The binder covers a surface of the Emcibacter DUF35 domain-containing protein where strands bearing hydrophobic side chains meet loops that mix nonpolar and charged residues.

The target sequence: MTIKLPVCTSCGKTQYPVREICGECLSDQLEWLEIRAEGELLASVPLYHSLEEFFQERLPWPIGSVRLEDGTVMMVNLGEEHTQPGTEVSLSAEQDYKGRTVYWAHRKEETNE

The starting design, a helical minibinder of 86 residues: GLEAERARSNRLIPLLRTVLMITFVDNAKTGSLGSMTLAYIMQISEIIERAAAAKDVRLKRRYVEYTLLLMKKDFPEFYERYLKGQ

Predicted complex (target, then binder):
């Protein structure tokens, strides 16, 4: 599974969130690459408050941080609150209500079982 | 000159830290804190700290200006209220 993110060709840093200038070295030389969207859940917490209507019906809303194989740390939504830190996950992308790409982490389990 | 650039950057960095903190607190109180908003805040914080750590005056200025641009783009209300004209 892959996701597309800009990667700085001058220093190699993946840009998350998406930017037009590398936050590490300030180069504008970025290339959109497919990045392996697999990694480790580092931490998770439930969000208990939101004024946004989308989230009101879905509280508590679990979010987490994931370290991808290339070292990039991403903030993600979680589909199941019992996913434990250290679990291997894969990410899927979707657009939020403001048109921003957001990511969901899914436990890497064998789908046949 | 370079001394004026350094002085402006050194003044702006603590202002940017403060405004980003205000942005975080306000979004937390209003329940607007989601995964994407947190990601923007964390990234901008990292760039502010790169500006603070940079020893070269022109590089420090570049990180400061980029931080201002990102605040304007991601959090325009806070940029307009606290940062515009700085």

The binder's second helix runs from target Met75, across Pro17 and Arg19, to Gly23 and Glu24. Its third helix lies against target Arg19, Ile21 and Leu26. All structures and binding changes described here are computed, and none has been measured.

The first variant carries L33A. Judged against the running best, here the starting design, its predicted hold on the target is looser. Either residue at this loop position only grazes target Leu47, but binder Thr30 and Arg50 lose hydrogen bonds to the backbone of target Leu51 and Gly23. Leucine may help by shaping the binder's loop.

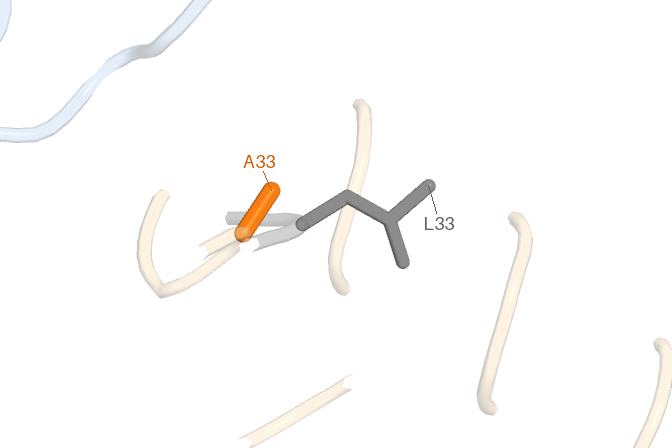
L33A, with no target residue near enough to draw; close-ups show the old side chain in gray, the new in orange and target residues in blue. Dashes in these pictures mark polar contacts in a single prediction; the text follows the consensus of the predictions, so the two can differ.

With Q43D in place, the binder is predicted to outbind the running best. In the second helix, Gln43 hydrogen-bonds to target Arg19 and the backbone of Pro17. The shorter aspartate still rests against Pro17 and forms a salt bridge with Arg19, which apparently outweighs the loss of some neighboring packing and of backbone hydrogen bonds. Q43D is carried forward.

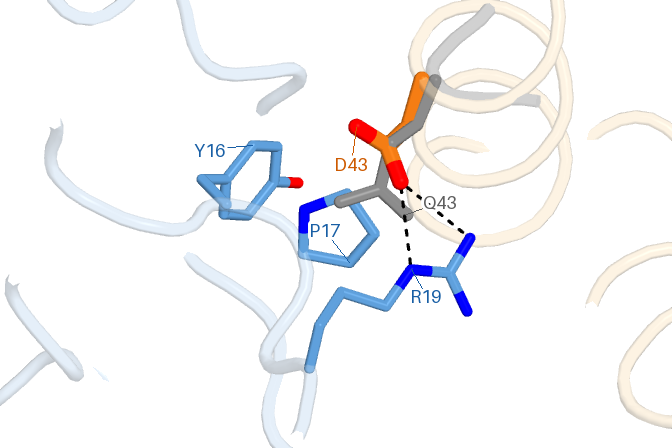
Q43D beside target Tyr16, Pro17 and Arg19.

Next comes L38M, and the predicted call is little change in binding. Binder Leu38 lies against target Met75, and methionine also reaches Ile63. Both side chains seem to suit this hydrophobic patch, and leucine stays.

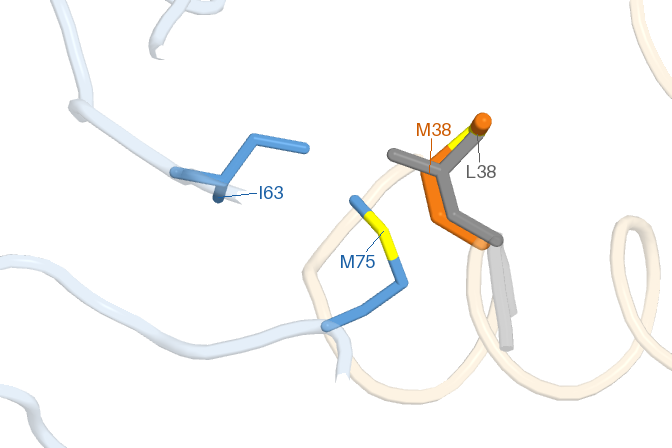
L38M with target Ile63 and Met75.

Judged against the running best, the variant with L70Q and D74Q has a far looser predicted hold. Binder Leu70 packs against target Arg19 while Asp74 pairs with its charge. With glutamine at both positions, the binder cannot be placed reliably. Losing this support around the arginine is a plausible cause, though the two effects cannot be separated.

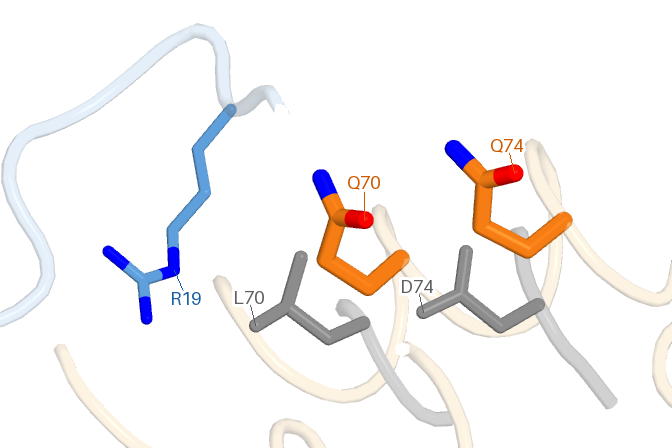
L70Q and D74Q around target Arg19.

With I44V and Y66K in place, the binder is predicted to fall far short of the running best. Binder Ile44 only brushes target Arg19, whereas Tyr66 lies against Ile21 and Leu26 and hydrogen-bonds to the Ile21 backbone. The variant has no dependable bound arrangement. Those contacts cast suspicion on the lost tyrosine, but this pair alone cannot establish that.

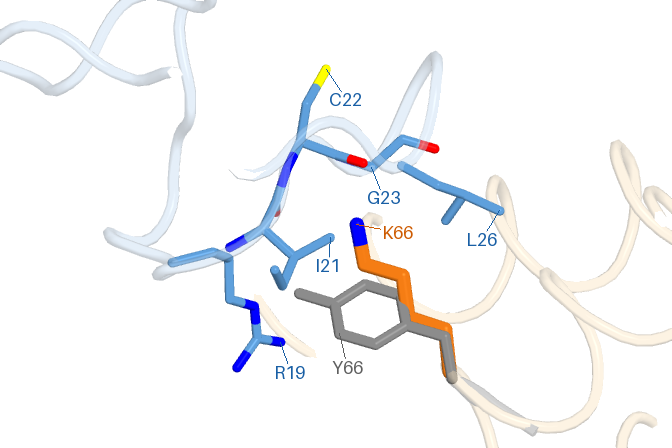
Y66K laid onto the earlier design's pose, near target Ile21, Gly23 and Leu26.

For I44M with I47R, the predicted call is greatly reduced binding. Binder Met44 makes no lasting target contact, while Arg47 keeps the packing against target Gly23 and adds a hydrogen bond to its backbone. Binder Lys73 gains a salt bridge to target Glu20, and binder Arg50 no longer sits near Lys13 or packs against Glu24. These mixed changes do not explain so large a drop.

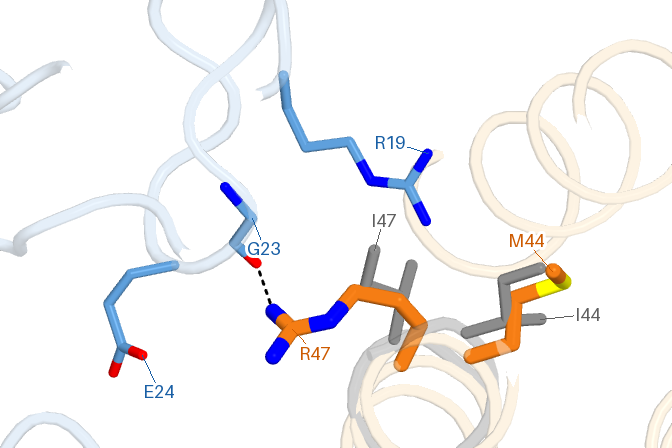
I44M and I47R with target Arg19, Gly23 and Glu24.

Judged against the running best, the D43N variant's modelled hold is neither firmer nor looser. Asparagine stays against target Pro17 and replaces the salt bridge to Arg19 with a hydrogen bond. Since a neutral residue does about as well, the earlier gain over glutamine may owe more to length than to charge. Asp43 is retained.

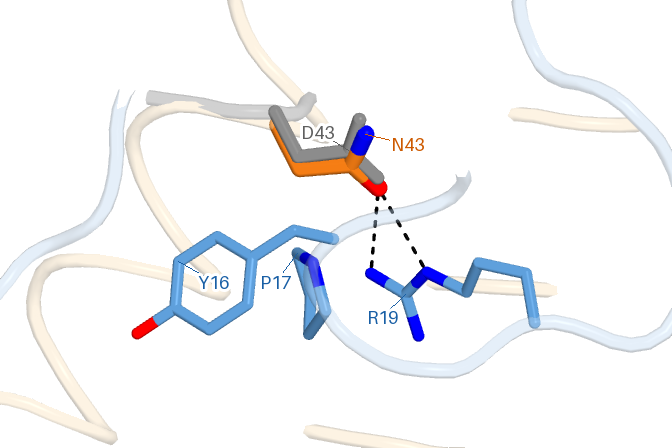
D43N beside target Tyr16, Pro17 and Arg19.

With R62I in place, the binder is expected to underperform the running best by a wide margin. Binder Arg62 packs against target Leu26, which isoleucine scarcely reaches, and binder Tyr66 loses its packing there too. Arginine's long hydrocarbon stem probably covers the leucine in a way that a short, branched side chain cannot.

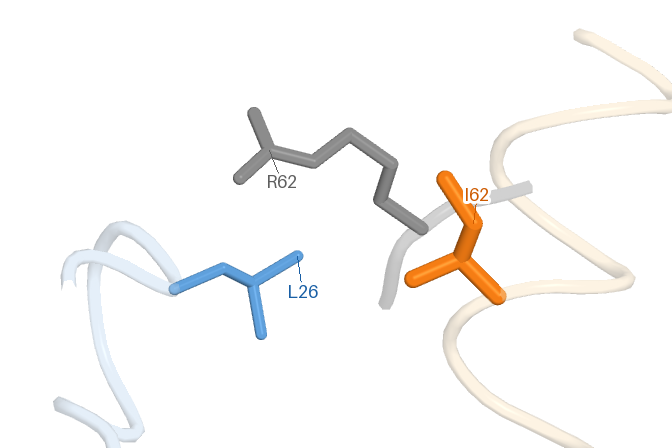
R62I next to target Leu26.

For L33G, the predicted call is reduced binding. A glancing contact with target Leu47 gives way to equally faint ones with Glu52, Phe55 and Tyr97. Alanine and glycine both fare worse than leucine, suggesting that bulk steadies this binder loop, although the direct contacts leave the reason open.

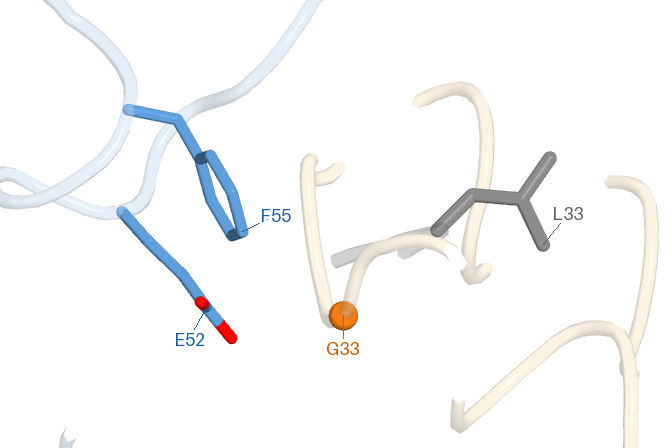
L33G near target Glu52 and Phe55, with the old binder laid onto the new pose.

Judged against the running best, the variant with T37E and R50N has a firmer predicted hold. Binder Thr37 hardly meets target Arg100, but glutamate forms a salt bridge with it. Binder Asn50 keeps the hydrogen bond to the target Gly23 backbone, gives up arginine's salt bridge to Glu24, and removes a positive charge near Lys13. That target lysine now pairs with binder Glu46. Better charge matching at either site could account for the gain, and both substitutions are carried forward.

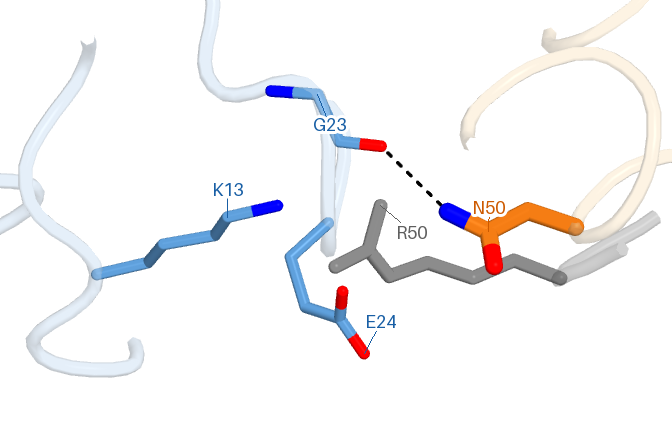
R50N among target Lys13, Gly23 and Glu24.

With E37M in place, the binder is predicted to underperform the new running best. Methionine finds no stable partner, so the salt bridge to target Arg100 disappears, as does binder Met36's packing against that arginine. This single change supports a contribution from Glu37 itself, probably through its charge.

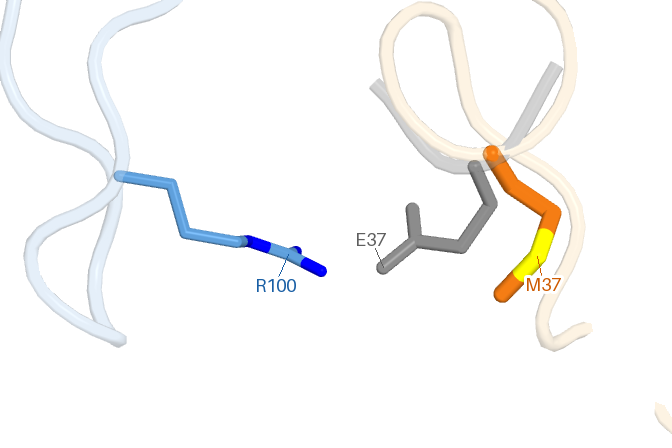
E37M beside target Arg100.

For L38F with N50L, the prediction is reduced binding. Binder Leu38 by now touches both target Ile63 and Met75, and phenylalanine keeps only Met75. Binder Leu50 leans on target Glu24, but its side chain cannot hydrogen-bond to the Gly23 backbone as asparagine does. Either loss could be responsible.

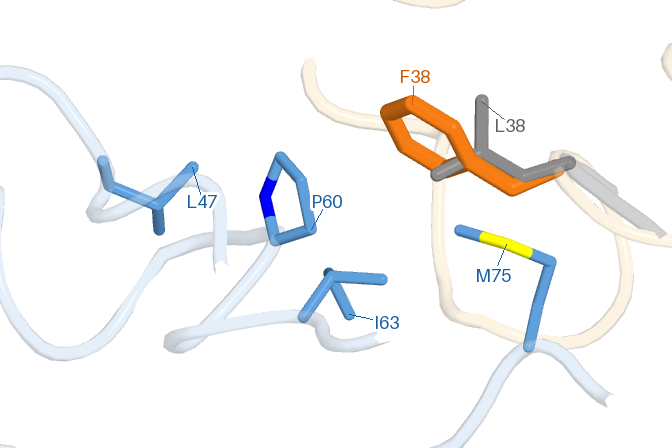
L38F with target Leu47, Pro60, Ile63 and Met75.

Judged against the running best, the variant with Y66R and L70H has a far looser computed hold. It replaces the binder tyrosine on target Ile21 and Leu26 and the leucine on Arg19, and no trustworthy placement emerges. More polar side chains may suit these packing roles poorly, but neither substitution is tested alone.

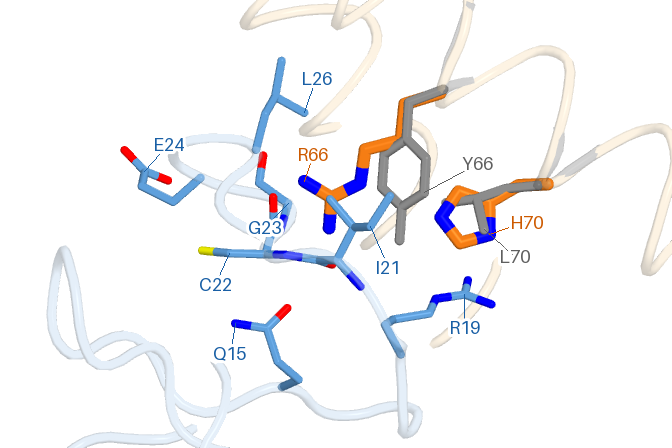
Y66R and L70H laid onto the earlier design's pose, near target Arg19, Ile21 and Leu26.

With I44Y in place, the binder is expected to underperform the running best. Isoleucine and tyrosine both merely skim target Arg19, so the contacts offer no explanation. The larger ring might fit less well within the binder itself.

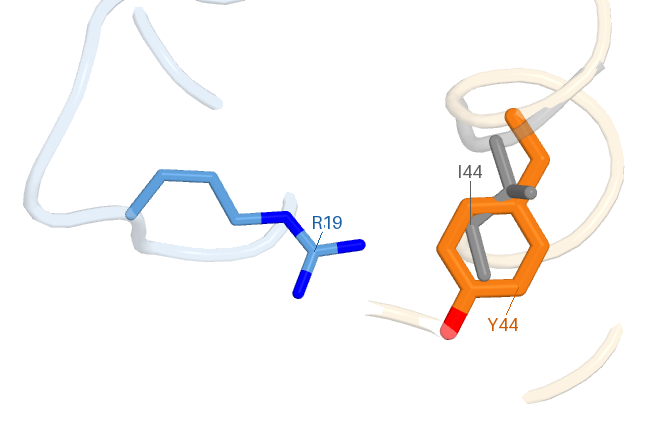
I44Y near target Arg19.

For Y40Q, the predicted call is enhanced binding. Glutamine rests on target Pro17 just as tyrosine does, while binder Ser35 gains packing against target Ile63, and binder Met36 against target Tyr16. The slimmer side chain may let the start of the second helix settle more snugly. Y40Q is carried forward.

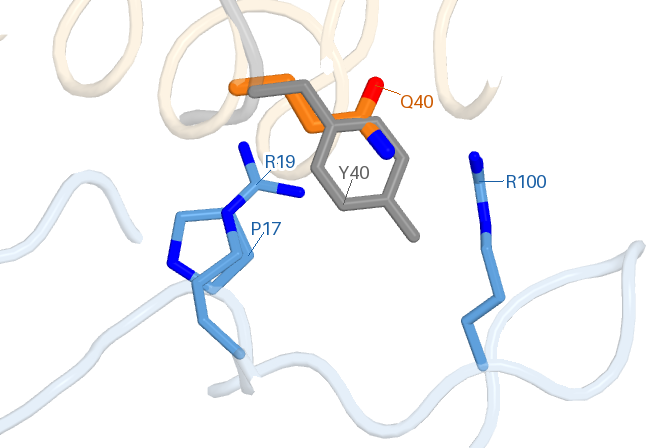
Y40Q with target Pro17, Arg19 and Arg100.

Judged against the running best, the Y66D variant's predicted hold is far looser, and its bound position is uncertain. Aspartate lacks the ring that covers target Ile21 and Leu26, and probably the reach to hydrogen-bond to the Ile21 backbone. This substitution isolates binder Tyr66, whose loss could also explain the earlier variants with lysine or arginine here.

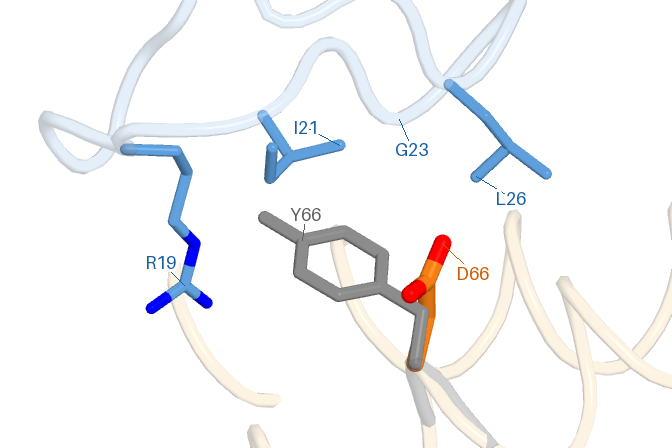
Y66D laid onto the earlier design's pose, with target Arg19, Ile21, Gly23 and Leu26.

The best design overall combines T37E, Y40Q, Q43D and R50N. It is predicted to bind far better than the start, with a confidently modelled interface.

Its sequence: GLEAERARSNRLIPLLRTVLMITFVDNAKTGSLGSMELAQIMDISEIIENAAAAKDVRLKRRYVEYTLLLMKKDFPEFYERYLKGQ

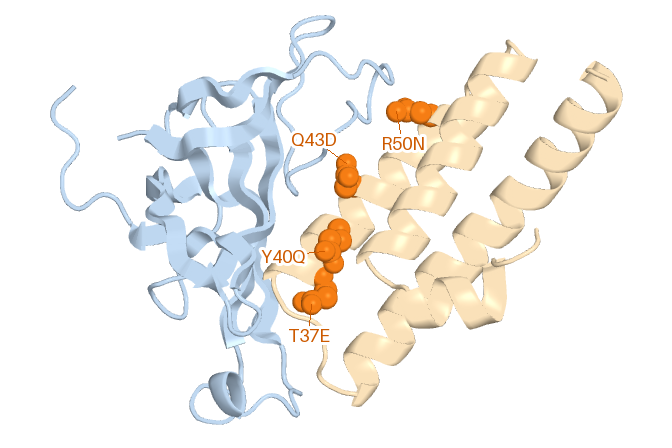
The whole final complex, with the target pale blue, the binder pale orange and side chains that differ from the start as orange spheres.

The predictions favor a binder whose third helix covers target Ile21 and Leu26, with a hydrogen-bonding aromatic residue, tyrosine, at position 66 and a long side chain such as arginine at 62. They also favor keeping binder Leu70 and Asp74 together around target Arg19, so that it has both nonpolar contact and an opposite charge.

On the binder's second helix, they favor glutamate at 37 facing target Arg100, a flexible hydrophobic leucine or methionine at 38, glutamine over tyrosine at 40, and a short polar aspartate or asparagine at 43. Asparagine at 50 keeps a hydrogen bond to the target backbone without putting positive charge near Lys13, though its benefit is seen only alongside T37E.

The changes to avoid, on these predictions, are giving up binder Tyr66, trading Arg62 for isoleucine, shrinking Leu33 and placing tyrosine at 44, along with the pairs I44M with I47R and L38F with N50L. Binder Leu33 and Ile44 are worth keeping even though they make almost no contact with the target.